Side-chain choices for a minibinder against phenylglyoxylate dehydrogenase subunit gamma

The surface this binder covered was a stretch of beta strand rich in aromatic and aliphatic side chains, bordered by helices and loops. It belongs to the gamma subunit of a bacterial NADH-dependent phenylglyoxylate dehydrogenase, and the binder was a helical miniprotein of 91 residues. All structures and binding effects here were computed, not measured.

Target sequence: MSVNNMNKAKRITIAGFGGQGVMMIGQMLAYAGNEADLNSLWFPSYGPETRGGTANCSVTLSPTLINSPVFSKADTLIIMNKPSLTKFWDKIIVNGTLLYNSSLITEPVVRNDCQVYGIPVVDLALELGNVKVANMIILGAYLYLNPDFNDEIIKKVLEKILGEDKQHLVDINIKAIQLGKDYIAKLVK

Starting binder: DKETEEFIEKNIKRFEKNPELALKKREEFFKDGQMKAVFEFVFNVFKKDEKRFIKFAYEVMKVTSSYSEETKELIVAAFYVLYLEIKKKNQ

Structure prediction before any mutation:
Amino acid sequence: MSVNNMNKAKRITIAGFGGQGVMMIGQMLAYAGNEADLNSLWFPSYGPETRGGTANCSVTLSPTLINSPVFSKADTLIIMNKPSLTKFWDKIIVNGTLLYNSSLITEPVVRNDCQVYGIPVVDLALELGNVKVANMIILGAYLYLNPDFNDEIIKKVLEKILGEDKQHLVDINIKAIQLGKDYIAKLVK
Amino acid sequence: DKETEEFIEKNIKRFEKNPELALKKREEFFKDGQMKAVFEFVFNVFKKDEKRFIKFAYEVMKVTSSYSEETKELIVAAFYVLYLEIKKKNQ
């Protein structure tokens, strides 16, 4: 059964360092939107324009037409490092959601115009024995707050993105997603 | 806005006269593979709606207007080649 009852666009900005799997988070969401028959677009920052090793991308998931690859304000910001927190601080709608990597952003992140959740994604990834799945932990937190896709869709998309050579990594990435869901569930009760 | 339209028109005329240049510039744009994946995604969304594709290409050029002229030429070339693919599929 389709669980997609999305009635308005969701706009997600993901930003961090080049090696933190920012682009994979965006790809996961865009391909999941495709599997759920949404209009889905993914627009990464282009390499020359991202000097300093930072990376970001914009994802739009919509039941209706998409006319632009980017947006001025996101419904959700997923922030993996401090420079990105600074860069995108004002790029969120009122009552939007800010998810951030609290393993690297250790000072308090306080604002009253949106919901703010710190996820210690590096610490949690180390508990799983693989620091490279930190990106999937914060994706899991996003998916808990935005349950637009069932587990079958997420697994199918993950298998697609990892490719034939990396199928042995599917299970650890699924565990990471679930760990992120479990973590944020405790924060929101 | 008018500058973006003029830039696109100028480069489209250039590529119509020299389609191999557009292919070469698209190859350069797709070199790291990331933008190739993005354009496969764009094709998937727009392959049956040529008018919406054209409007979307305009929006991309508008939001990247501050990029270098060289980078913007690569983007137009990639859109031009994709447009031809969309037209071919719909005929």
């Amino acid at each position: 059964m389709s669980v997609n009852n999305m009635n308005k666009a969701k706009r997600i900005t993901i930003a961090g360092f080049g090696g933190q799997g920012v682009m994979m988070i965006g790809q996961m969401l865009a391909y999941a939107g495709n599997e759920a028959d949404l209009n889905s677009l993914w627009f990464p920052s282009y390499g020359p324009e991202t000097r300093g090793g930072t990376a970001n991308c914009s994802v739009t998931l919509s039941p209706t037409l998409i006319n632009s690859p980017v947006f001025s304000k996101a419904d959700t910001l997923i922030i993996m490092n401090k420079p990105s927190l600074t860069k995108f601080w004002d790029k969120i709608i009122v009552n939007g959601t800010l998810l951030y990597n609290s393993s690297l952003i250790t000072e308090p992140v306080v604002r009253n115009d949106c919901q703010v959740y710190g996820i210690p994604v590096v610490d949690l990834a180390l508990e799983l024995g693989n620091v490279k799945v930190a990106n999937m932990i914060i994706l899991g937190a996003y998916l808990y707050l935005n349950p637009d896709f069932n587990d079958e869709i997420i697994k199918k998309v993950l298998e697609k993105i990892l490719g034939e050579d990396k199928q042995h990594l599917v299970d650890i990435n699924i565990k990471a997603i679930q760990l992120g869901k479990d973590y944020i569930a405790k924060l929101v009760k | 806005d008018k500058e973006t339209e003029e830039f696109i028109e100028k480069n489209i005329k250039r590529f119509e006269k020299n389609p191999e240049l557009a292919l070469k510039k698209r190859e350069e744009f797709f070199k790291d593979g990331q933008m190739k994946a993005v354009f496969e995604f764009v094709f998937n969304v727009f392959k049956k709606d040529e008018k919406r594709f054209i409007k979307f290409a305009y929006e991309v050029m508008k939001v990247t207007s501050s990029y270098s002229e060289e980078t913007k030429e690569l983007i137009v070339a990639a859109f031009y080649v994709l447009y031809l693919e969309i037209k071919k599929k719909n005929q």

Each round made one or two substitutions in the binder, building on the best design so far and being judged against it.

1. With V38N/T71Y engineered into the binder, the target was predicted to find it a looser partner. V38, in helix 3, had rested against target W42 and P44, and T71, in helix 5, against target Y46. The variant could not be placed reliably. A polar amide may suit that greasy patch poorly, but the bulky tyrosine could also have been responsible. The starting design was kept.

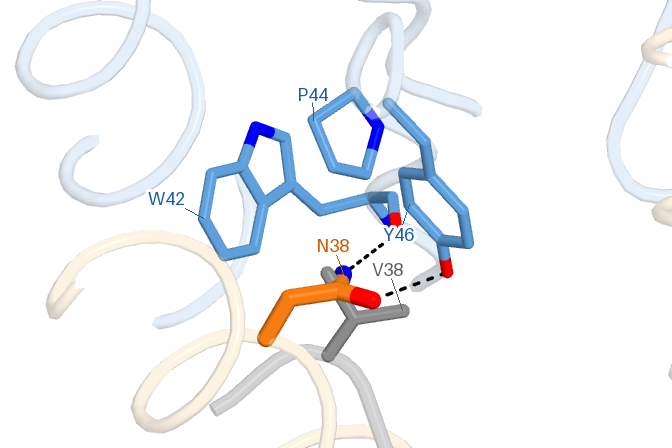
V38N near target W42, P44 and Y46, with the old side chain in gray, the new one in orange and target residues in blue. Here and below, any dashes link polar atoms that lie close in one sampled model; the discussion ignores those that don't recur across predictions.

2. Following F29D/F56I, the binder was expected to bind far less tightly. F29, in helix 2, had met target Y46, while F56, in helix 4, had covered target L41, S68 and P69. No trustworthy pose emerged. Removing both rings, and putting a charge in place of one, probably cost nonpolar packing, and neither substitution was retained.

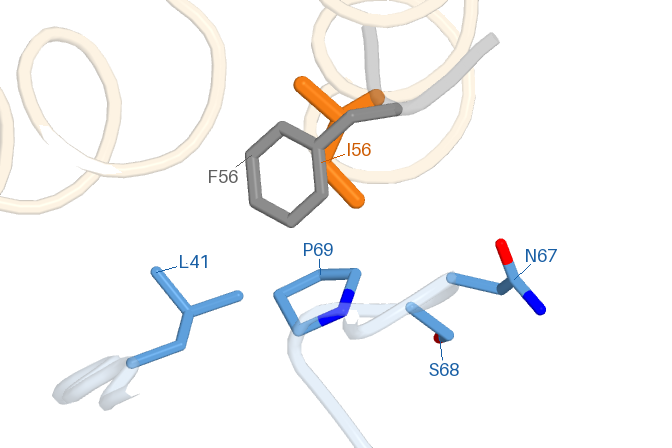
F56I beside target L41, N67, S68 and P69.

3. The N44D form of the binder was modelled as gripping the target less tightly. N44, in helix 3, had only grazed target N34, and the aspartate's placement was uncertain, so the contacts did not explain this result. The starting design stayed in place.

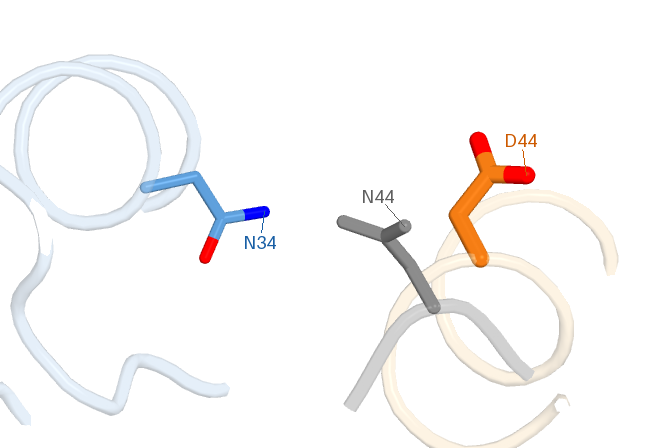
N44D next to target N34.

4. The predicted binding outcome for Q34V/V45W was a loss. Both positions lie in helix 3, where Q34 had leaned on target P44 and V45 on target L41. Tryptophan may have been too large for the space at 45, but without a dependable structure or separate variants that remained a guess. The pair was dropped.

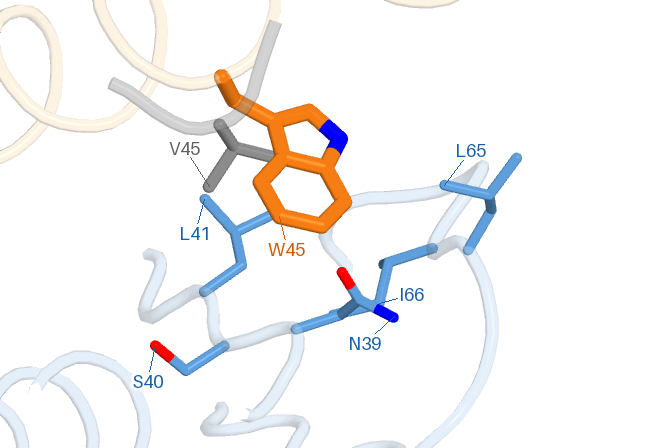
V45W among target N39, S40, L41, L65 and I66.

5. With F41R/Y67H built in, the binder was predicted to be a much looser partner. F41, in helix 3, had nestled between a target helix (A30, Y31, N34) and the strand (S40, L41). Y67, in a binder loop, had touched target Y46 and E49. The new arrangement was unresolved. Burying a charged arginine in the phenylalanine's niche seemed the likelier problem, though the histidine was not tested alone. Neither went forward.

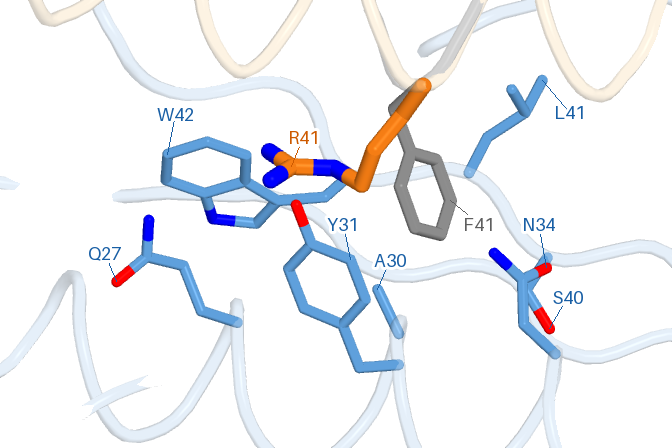
F41R laid onto the earlier design's pose, with target A30, Y31, N34, L41 and W42.

6. Following V63L, the binder was expected to bind about as tightly as the best design so far. Valine and leucine both reached from helix 4 to target V70, so the extra carbon apparently found nothing new to cover. Valine was kept.

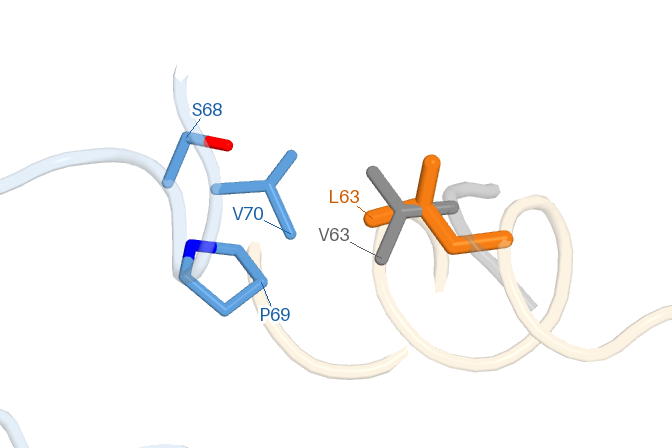
V63L alongside target S68, P69 and V70.

7. The F29L/F56N form gripped the target less tightly in the prediction. As in round 2, the binder gave up the rings that had met target Y46 and the target L41/S68/P69 patch, and no reliable pose resulted. The penalty was milder this time, perhaps because leucine preserved some nonpolar character at 29, although position 56 differed too. The starting design still stood.

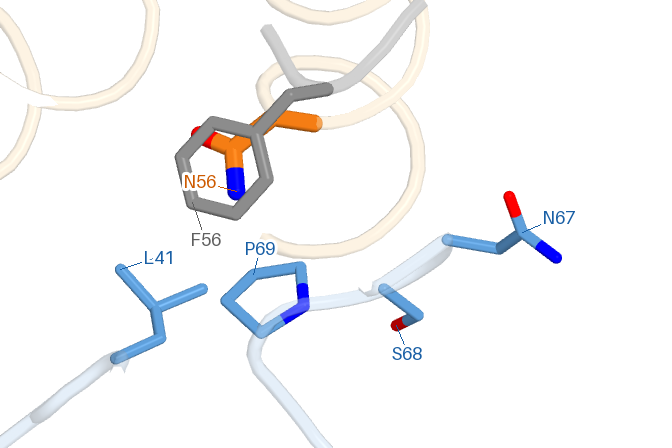
F56N facing target L41, N67, S68 and P69.

8. For Q34R/K51E, the computed binding outcome was a large gain. Q34 had contacted target P44, whereas R34 lay against target W42, and arginine's long, flat-ended side chain often pairs well with an indole. Position 51, in helix 4, made no lasting target contact as either lysine or glutamate, though the charge reversal could have acted indirectly. Binder V63 also picked up target F43. The credit could not be divided, and both substitutions were carried forward.

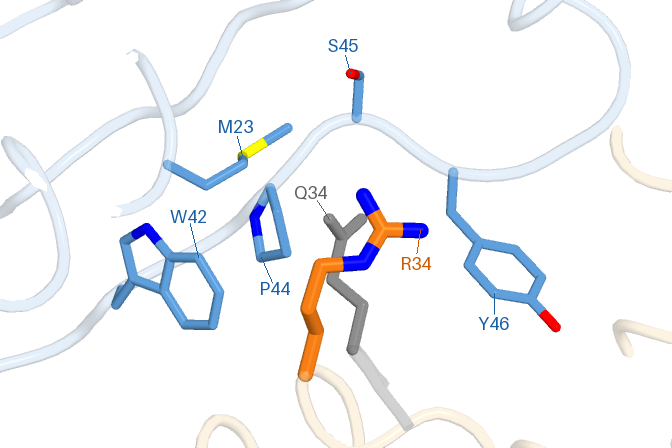
Q34R with target M23, W42, P44, S45 and Y46.

9. With V38W added, the target was predicted to find the binder a tighter partner. Valine had touched target W42 and P44. Tryptophan kept those, extended to target F43 and hydrogen-bonded to the backbone of target W42. An indole offers both a broad face and an NH donor, which plausibly suited this exposed strand. Among other shifts, binder R34 moved from target W42 to M23. This became the best design so far.

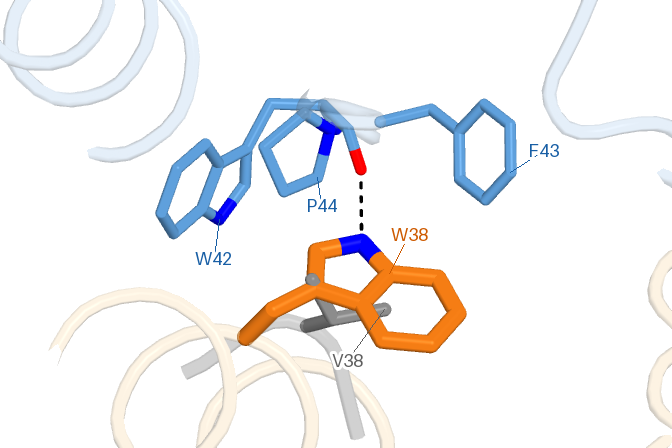
V38W against target W42, F43 and P44.

10. After R34M/F41I, the binder was expected to bind less tightly. M34 kept the arginine's contact with target M23 and added target Q27 and W42. I41, however, held only target Y31 and W42, giving up A30, N34, S40 and L41. The shorter, branched side chain probably underfilled the niche by more than the methionine could offset. Both were set aside.

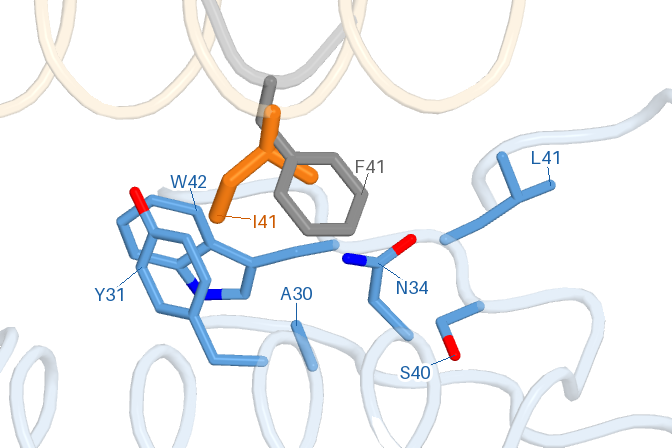
F41I amid target A30, Y31, N34, S40, L41 and W42.

11. The W38V/F46W form was modelled with a far weaker grip. Returning to valine at 38 removed that position's backbone hydrogen bond to target W42 and its contact with target F43. In the same helix, F46 had only brushed target L41 and I66, and W46 settled against L41. Round 9 pointed to the missing W38 as one cause, though the new tryptophan may have added to the cost. The design from round 9 was kept.

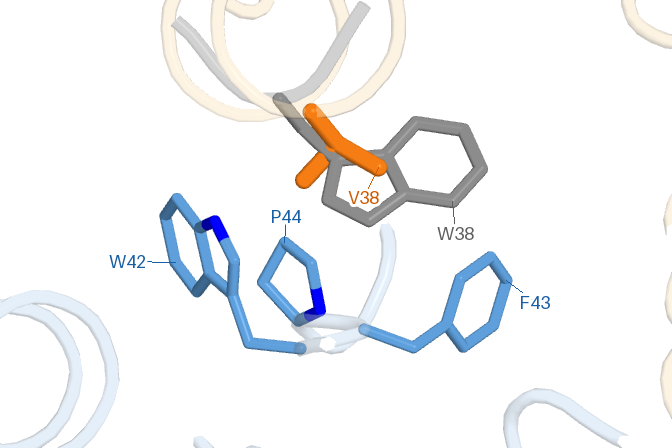
W38V beside target W42, F43 and P44.

12. Against the best design so far, the predicted outcome for R34V/N44D was a gain. V34 kept the contact with target M23 and added target P44. N44 had no steady partner by then, but D44 lay against target Y31, hydrogen-bonded to it and formed a salt bridge with target K160. Those polar contacts offered an attractive explanation, yet N44D alone had lost in round 3, and V34 had been part of the losing pair in round 4. Their value probably depended on the surrounding residues, which now included W38 and E51. Both were carried forward.

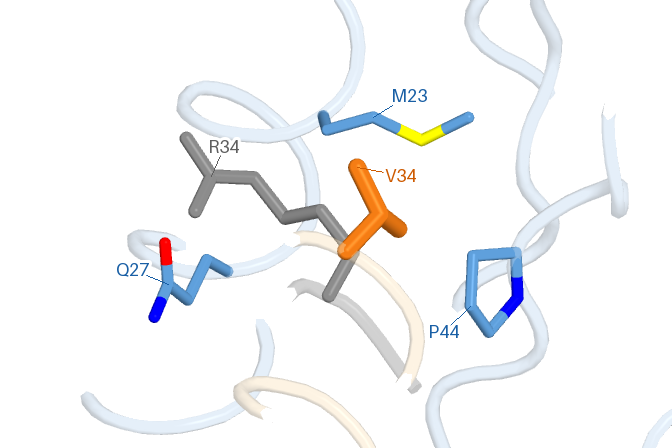
R34V near target M23, Q27 and P44.

13. With V34L/R52Q introduced, the binder was predicted to be an essentially unchanged partner. L34 covered target M23 and P44 as valine had, and also reached target W42. In helix 4, Q52 touched target L65 just as arginine had, suggesting that the charge there mattered little. The pair was not adopted.

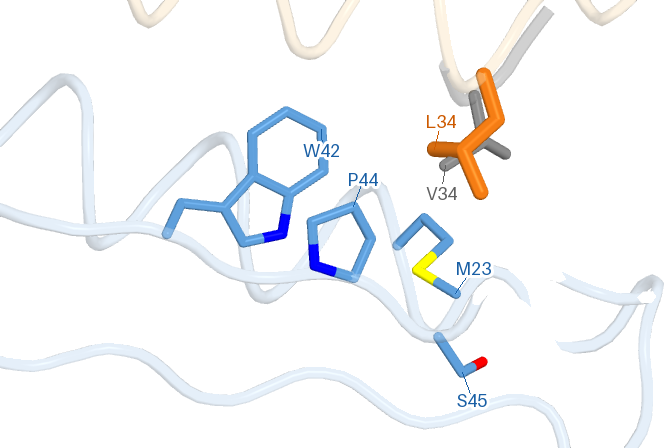
V34L with target M23, W42, P44 and S45.

14. Following M35G/F41Y, the binder was expected to bind far less tightly. M35, in helix 3, had spanned target P44 and Y46, while glycine scarcely reached Y46. Y41 retained most of the phenylalanine's neighbours and hydrogen-bonded to the backbone of target S40, but its own backbone bond to target Y31 was gone. Glycine both removes packing and tends to destabilize helices, making it the likelier culprit, though the tyrosine could not be cleared. Neither was kept.

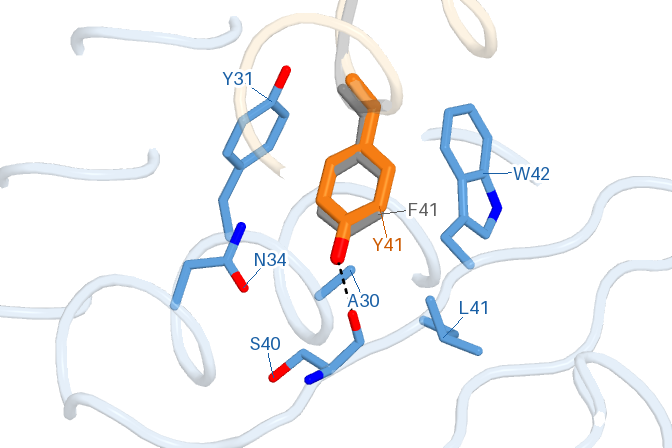
F41Y among target A30, Y31, N34, S40, L41 and W42.

15. The V63A/T71A form was computed to grip the target about as tightly as before. A63 still touched target F43 but no longer V70. A71 stayed against target Y46 and E49, without the threonine's hydrogen bond to E49. Either the lost contacts were worth little or new ones compensated, such as binder Y67 meeting target Y46. The best design so far was unchanged.

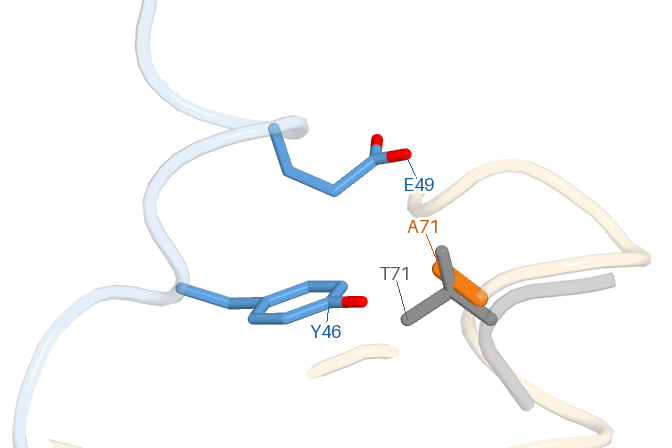
T71A next to target Y46 and E49.

The best design overall came from round 12. It carried Q34V/V38W/N44D/K51E relative to the start and was predicted to bind far more tightly, with a confidently modelled interface.

Final binder: DKETEEFIEKNIKRFEKNPELALKKREEFFKDGVMKAWFEFVFDVFKKDEERFIKFAYEVMKVTSSYSEETKELIVAAFYVLYLEIKKKNQ

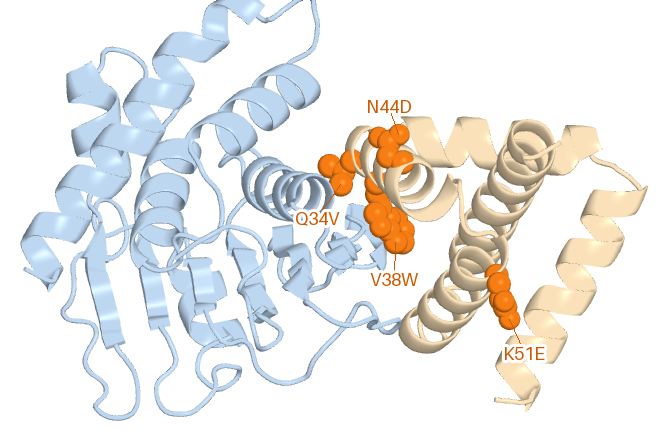
The whole final complex, with the target in pale blue, the binder in pale orange and side chains that differ from the start as orange spheres.

For this target, the predictions favored large aromatics on binder helix 3, facing the target strand from S40 to P44. Tryptophan at 38 had the cleanest support, combining broad packing with a backbone hydrogen bond. Phenylalanine at 41 filled the niche beside target Y31. Around that core, the preferred designs kept binder M35 and F29 on target Y46, and binder F56 on target L41 and P69, although these positions and 41 were only ever changed in pairs.

Toward the edges, the predictions favored valine or leucine at binder 34 together with aspartate at 44, facing target Y31 and K160, once W38 and E51 were present. E51 belonged to a strongly favored pair but had no clear interface role. Binder positions 52, 63 and 71 tolerated smaller side chains. The changes to avoid, as modelled, were charged or polar residues in the nonpolar core, shrinking 35, 38 or 41, and possibly tryptophan at 45 or 46.